Designing a small binder for a bacterial dehydratase

How does a small protein grip a surface that mixes oily side chains, charged groups and exposed backbone? Each asks for different chemistry, and covering a polar group costs it the water it would otherwise bind. This is the problem posed by a site on the 3-hydroxymyristoyl/3-hydroxydecanoyl-(acyl carrier protein) dehydratase of Owenweeksia hongkongensis.

Target sequence: MTPLVSSKNITRYIPQKAPIIMVGELMSNDENQTVSRLNIEAKNIFCTDGLFMEPGLIENIAQTAALRMGYTASQKEGNEKAPKGFIGAVSKLKVHGFPKIGDTLETTVDIKNEIFGIILIQGTSRVNGEVMAECEMKIFVEDE

Starting minibinder, 65 residues: MPYTVEPKLIDIPGRNIRILTVAIKDKDGEPLLPIEVVAEGDDPSLTDELVERIIRSVKLAAEKL

Predicted structure:
Amino acid sequence: MTPLVSSKNITRYIPQKAPIIMVGELMSNDENQTVSRLNIEAKNIFCTDGLFMEPGLIENIAQTAALRMGYTASQKEGNEKAPKGFIGAVSKLKVHGFPKIGDTLETTVDIKNEIFGIILIQGTSRVNGEVMAECEMKIFVEDE
Amino acid sequence: MPYTVEPKLIDIPGRNIRILTVAIKDKDGEPLLPIEVVAEGDDPSLTDELVERIIRSVKLAAEKL
Repeated sequence: MTPLVSSKNITRYIPQKAPIIMVGELMSNDENQTVSRLNIEAKNIFCTDGLFMEPGLIENIAQTAALRMGYTASQKEGNEKAPKGFIGAVSKLKVHGFPKIGDTLETTVDIKNEIFGIILIQGTSRVNGEVMAECEMKIFVEDE
Repeated sequence: MPYTVEPKLIDIPGRNIRILTVAIKDKDGEPLLPIEVVAEGDDPSLTDELVERIIRSVKLAAEKL
């Protein structure tokens, strides 16, 4: 499956830069869902003892949501800027397993509700179909 | 210049509310990678073990910056 955004271009759509980037590629983006992939590398700041840890899993979900916002804005007419957003609150966090170095983490963000300035999402990340983490997340979006 | 990690845990047992905030901060106090995790009501997910794991992992990450 060919990505919508390759890893070399991902920084066009998110505010994070190396070394705090926790998404690799954008695979799909539609009205209610965004899918990203990340190859887990030993150099990733959230890898400890060969495992991609909880803060990395959280950031991967959050940055997939940010990637959605940036990519969606870029597909509108002309020079529309992505709105500034930040992680508000993560709730109902469940960690079922940890990706290993060499794994590909596939993350799905489902839009549950969008109330003026607040986006509620369900995030789920998987390795080879096995769920690693899931949560709900509120993203606060500044209007500009 | 070393980054700092400032975890804060709010735990109100009688109200079933638990909030962990943690961020990596630069010398000016500006947050990098702010994280807030909340457990309310019947949500058992933010255990002592999870809190400790998140804080440890963020501290280790900050050392790599």

All structures and binding effects here are predicted by computer, not measured at the bench. The binder meets the target through its third strand, its helix and nearby loops. Each mutant is built on and compared with the reference, the best design so far, which is initially the starting sequence. Changes carry forward only when a mutant becomes the reference.

Q: Does L33F+S45D+A61S+L65E favour binding or disfavour it?

A: It strongly disfavours predicted binding. In the reference, L33, A61 and L65 cover an oily patch formed by target P19, I20, I45 and F46, while S45 hydrogen-bonds to the backbone of target L93. Polar replacements may suit that patch poorly, but the mutant cannot be placed reliably on the target, so the cause is uncertain.

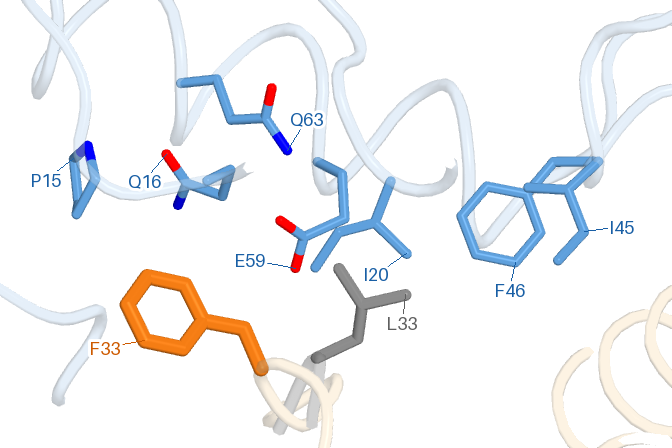
L33F near target I20, F46 and E59, with the old side chain gray, the new one orange and target residues blue. Only one of the repeated predictions is pictured each time, with dashes for its possible hydrogen bonds; a bond that most other predictions lack is treated as absent in the text.

Q: What happens to binding in the L33F+S57G mutant?

A: It likely stays put. Phenylalanine lies against target I20, F46 and E59, as leucine does. In the helix, glycine gives up most of serine's contact with target P55, at no apparent net cost.

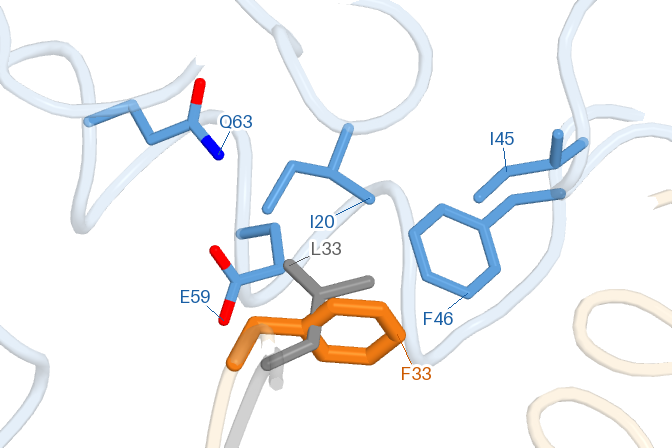
L33F beside target I20, F46 and E59.

Q: Is this binder improved by L33H+V38Y+D43F+A61V?

A: It appears not; predicted binding worsens sharply. H33 hydrogen-bonds to target E59 but leaves target I20 and F46, and F43 loses the loop's hydrogen bond to the backbone of target K92. Y38 trades target A89 for S91, while the bulkier V61 stays on target I45 and F46. Any of these could contribute.

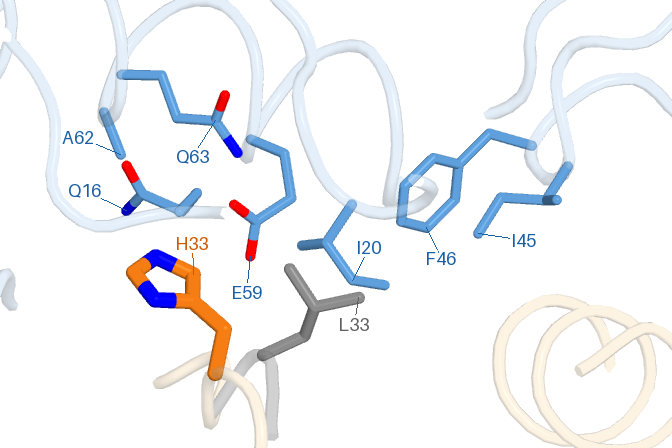
L33H among target I20, F46 and E59.

Q: Does L32R+I54W favour binding or disfavour it?

A: It disfavours it, by prediction. R32 loses leucine's faint touch on target I20. Tryptophan lies against target E54, P55, I58 and L93, far more contact than isoleucine makes, but binder L50 and D43 lose packing. A large side chain may gain its contacts at the expense of others.

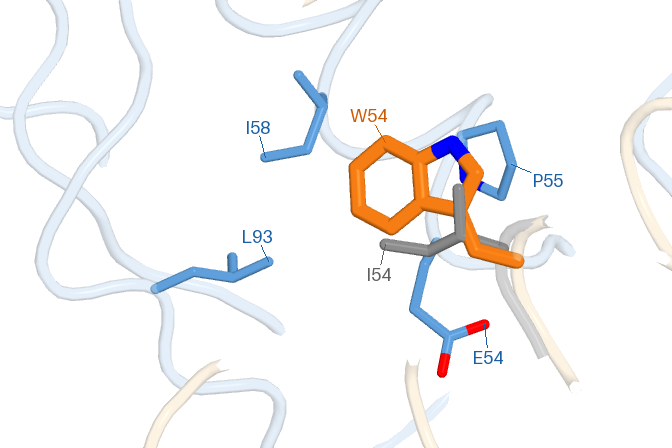
I54W with target E54, P55, I58 and L93.

Q: What happens to binding in the L33S+K64G mutant?

A: It is predicted to hold steady. S33 only grazes the target, and G64 loses lysine's hydrogen bonds to the backbone of target I45 and C47. Binder I54 gains contact with target I58, but the contacts do not really explain why these losses are tolerated.

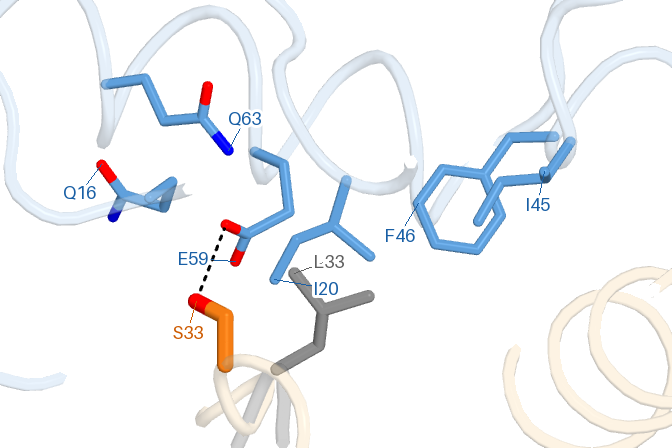
L33S near target Q16, I20 and E59.

Q: Is this binder improved by L33F+P34F?

A: It appears so; predicted binding rises, and this mutant becomes the reference. F33 rests on target F46 and E59. F34 brushes target E59, as proline does, and also target I87, while binder R53 gains contact with target M53. Since L33F brings no gain alongside S57G, P34F may be what matters, perhaps by freeing the strand from proline's rigid backbone, but it is not tested alone.

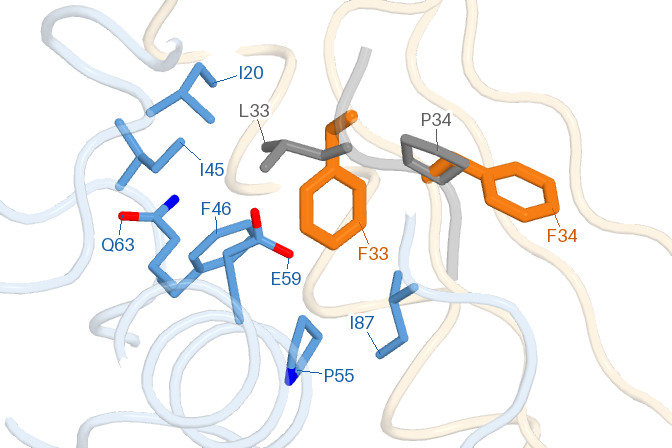
L33F+P34F with target F46, E59 and I87.

Q: Does R53L+V58M favour binding or disfavour it?

A: It is predicted to disfavour it heavily. Leucine cannot keep arginine's salt bridge to target E54. M58 reaches target F46 as well as P55, but binder K64 loses its hydrogen bond to target I45. Losing the charge pair is a plausible cause, as is crowding by methionine.

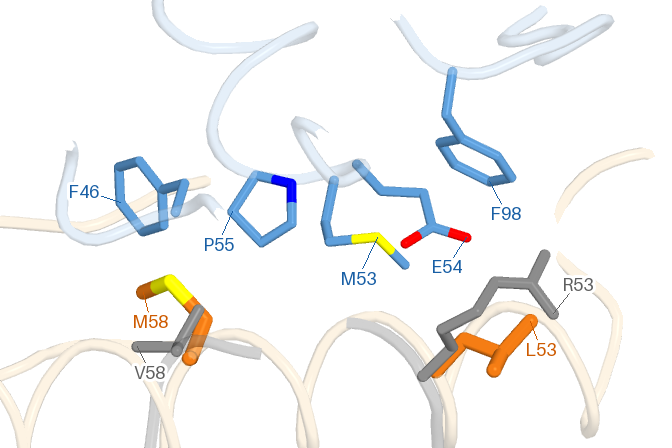
R53L+V58M facing target F46, E54 and P55.

Q: What happens to binding in the I35V+E36Y mutant?

A: Predicted binding stays about level. V35 keeps isoleucine's contact with target I58. Y36 adds contact with target I87 and retains the backbone hydrogen bond to target V90. Such strand pairing uses main-chain atoms, which may explain why quite different side chains can serve.

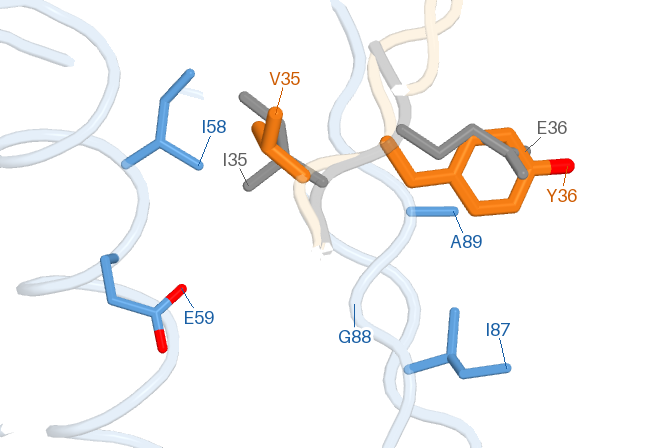
I35V+E36Y beside target I58, I87 and A89.

Q: Is this binder improved by L32W+V38Y+D43Q+K64V?

A: It appears not; modelled binding worsens. W32 gains contact with target P19 and I20, and Y38 hydrogen-bonds to target K138. However, Q43 and V64 lose the hydrogen bonds to the target backbone at K92, I45 and C47. K64G is tolerated earlier, so suspicion falls more on losing D43 or adding bulk to the strand.

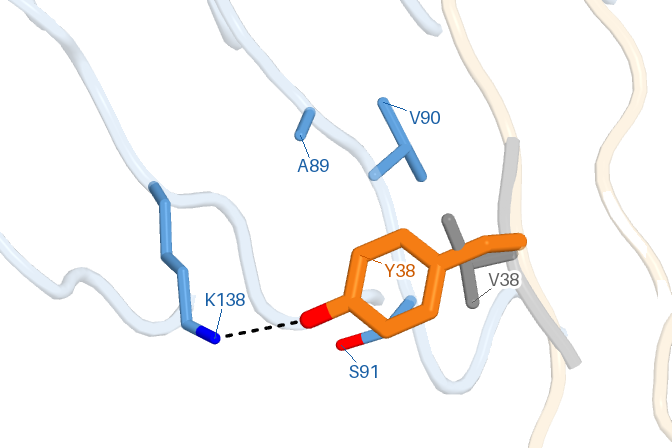
V38Y with target A89, V90, S91 and K138.

Q: Does V37L+L50I+I54E+V58A favour binding or disfavour it?

A: It greatly disfavours computed binding. The binder's new E54 sits near the target's own E54, where the two negative charges probably repel. L37 settles onto target V90, but I50 loses contact with target E54, and the shorter A58 hardly reaches target P55.

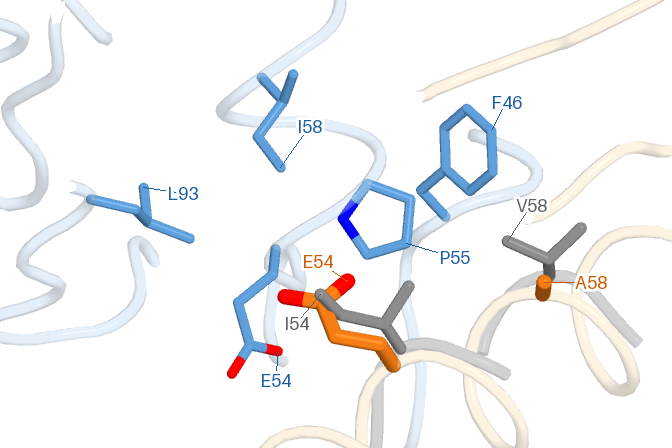
Binder I54E+V58A facing target E54, P55 and I58.

Q: What happens to binding in the E36F+K64M mutant?

A: It is expected to stay much the same. F36 keeps glutamate's contact with target A89 and its backbone bond to target V90. M64 still leans on target I45 without lysine's hydrogen bonds, again suggesting that those are dispensable.

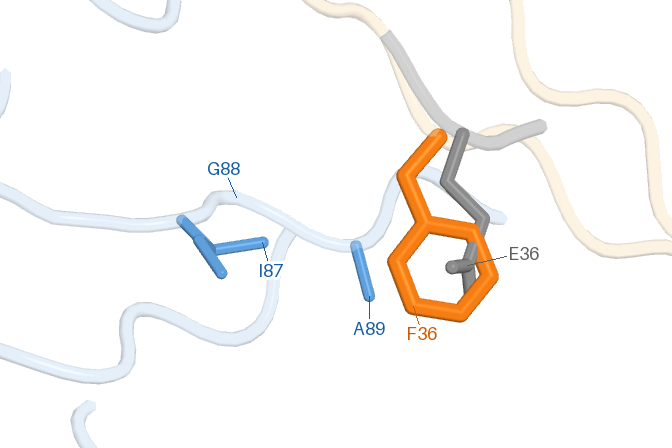
E36F beside target I87, G88 and A89.

Q: Is this binder improved by F33M+L50F+R53A+S57A?

A: It appears not; predicted binding falls. M33 and A57 keep their predecessors' partners, and F50 adds contact with target L93 and V95. A53, however, loses the salt bridge to target E54, which extra oily contact may be unable to replace.

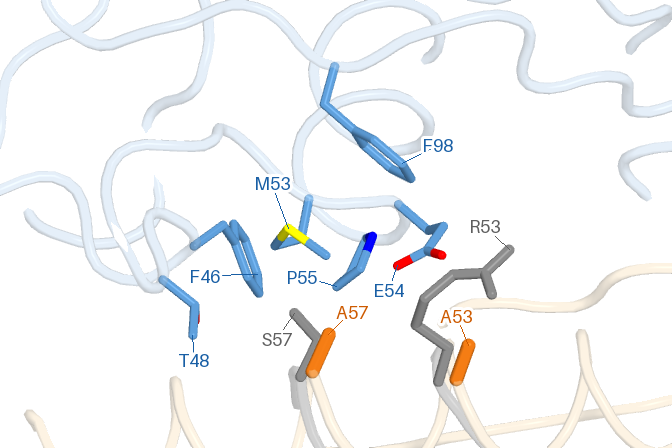
R53A+S57A near target M53, E54 and P55.

Q: Does M1E+L9F+E36K+S57G favour binding or disfavour it?

A: It favours predicted binding, and all four changes pass into the new reference. K36 keeps the strand pairing and adds contact with target G88, while G57 only skims target F46 and P55. Binder L50 shifts from target E54 to L93. Positions 1 and 9 make no lasting target contact before or after. Lysine may suit a site bearing glutamates, but it forms no salt bridge, and no single change can take the credit.

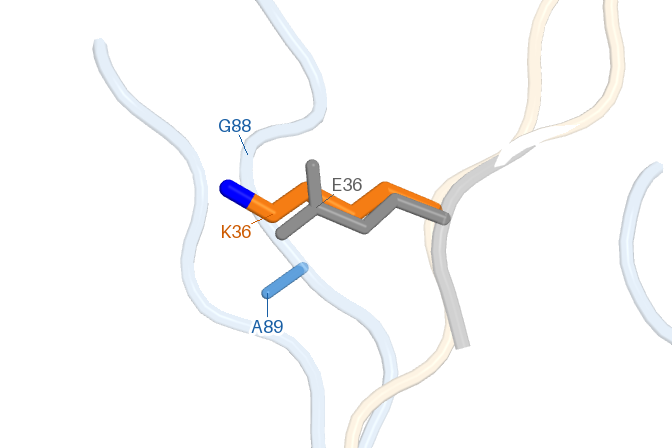
E36K beside target G88 and A89.

Q: What happens to binding in the K36W+V37W+V38F+R53M mutant?

A: It is predicted to drop steeply. The aromatic side chains all find contacts, but positions 36 and 38 lose their backbone hydrogen bonds to target V90, and M53 cannot form the salt bridge to target E54. Three large neighbours may pry the paired strands apart.

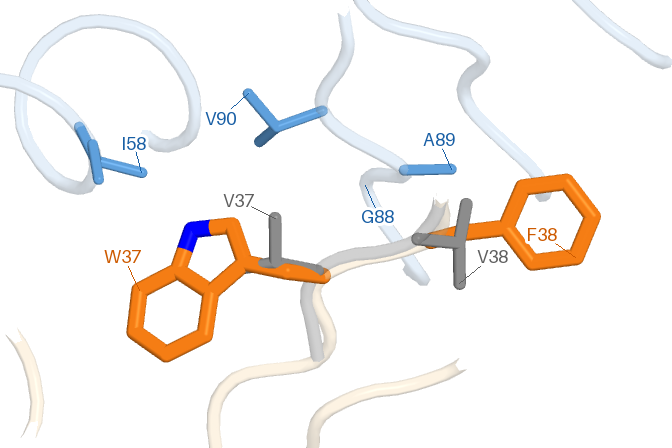
V37W+V38F near target I58, A89 and V90, with the old binder laid onto the new pose.

Q: Is this binder improved by R53Y+K64Y?

A: It appears not; computed binding weakens. Y53 scarcely meets target E54 and loses the salt bridge. Y64 stays on target I45 without lysine's hydrogen bonds. Since other mutants shed those bonds harmlessly, losing arginine is the likelier cause.

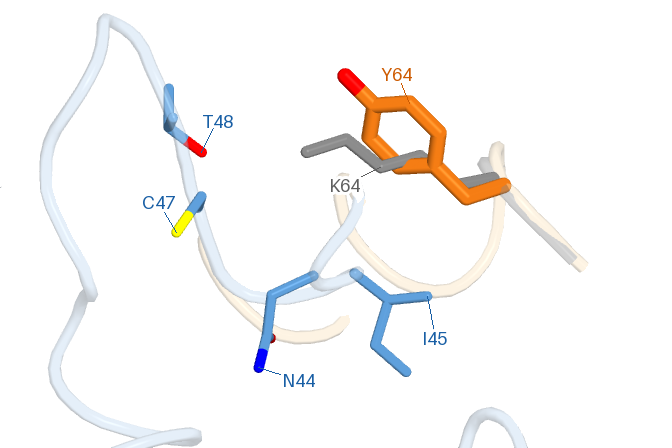
K64Y near target I45, C47 and T48.

Q: Does F33H+K36H favour binding or disfavour it?

A: It strongly disfavours it in the prediction. H33 again gains a hydrogen bond to target E59 and loses target F46. H36 keeps the backbone pairing but lifts off target G88 and A89. Serine is tolerated at 33, so lost packing there seems an incomplete explanation; partly burying a larger polar ring may carry its own cost.

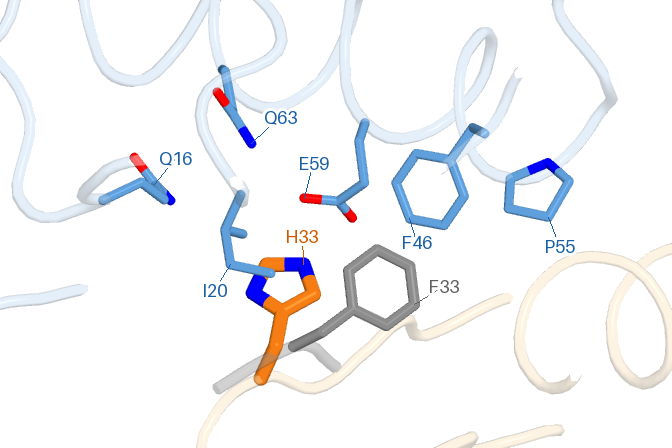
F33H among target I20, F46 and E59.

Q: What happens to binding in the L50M+A61R mutant?

A: Predicted binding goes down a long way. M50 leaves target L93 for E54 and V95. R61 keeps alanine's contacts with target I45 and F46 and adds hydrogen bonds to the backbone of target I45 and C47. The contacts alone do not explain the fall, though burying a long, charged side chain in alanine's place may be costly.

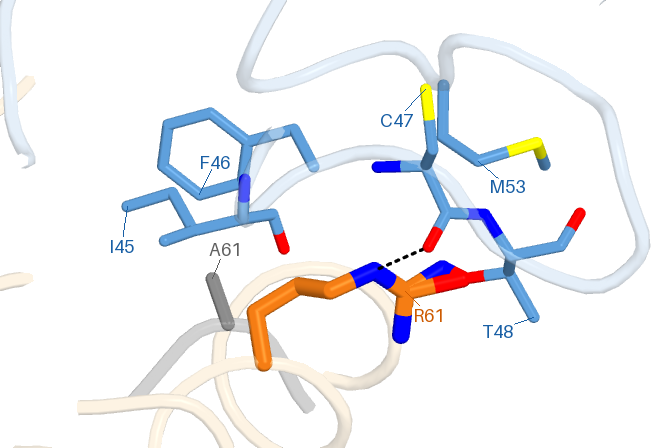
A61R against target I45, F46 and C47.

The best design overall carries M1E+L9F+L33F+P34F+E36K+S57G. It is predicted to bind far better than the start, with a confidently modelled interface.

Final sequence: EPYTVEPKFIDIPGRNIRILTVAIKDKDGEPLFFIKVVAEGDDPSLTDELVERIIRGVKLAAEKL

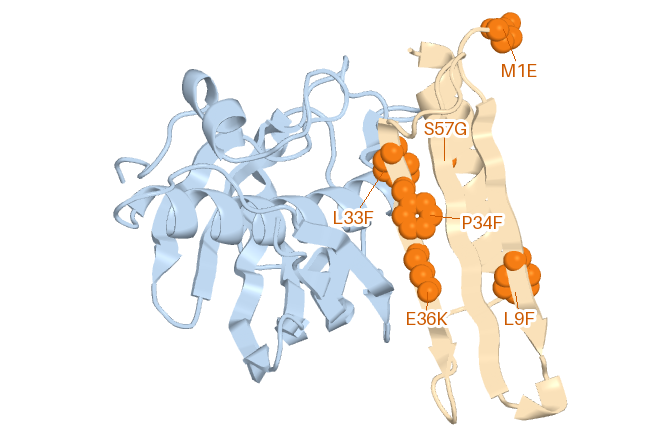
The final complex, with the target pale blue, the binder pale orange and side chains that differ from the start as orange spheres.

What does this target want? The predictions favour a binder strand whose backbone pairs with target V90 through positions 36 and 38, with modest hydrophobic side chains at 35, 37 and 38. Position 36 accepts glutamate, tyrosine or phenylalanine, and holds lysine in the best design. Phenylalanines at 33 and 34 are favoured as a pair, and D43 ties the loop to the backbone of target K92.

Along the helix, the predictions favour R53 paired with target E54, aliphatic L50, I54 and V58 against target L93, I58 and P55, and a small A61 on target I45 and F46, with L65 beside it. Positions 57 and 64 are more forgiving. They argue against removing R53 or D43, enlarging A61, or placing histidine at 33, an aromatic ring at 38 or an acid at 54, although each warning comes from mutants with several changes.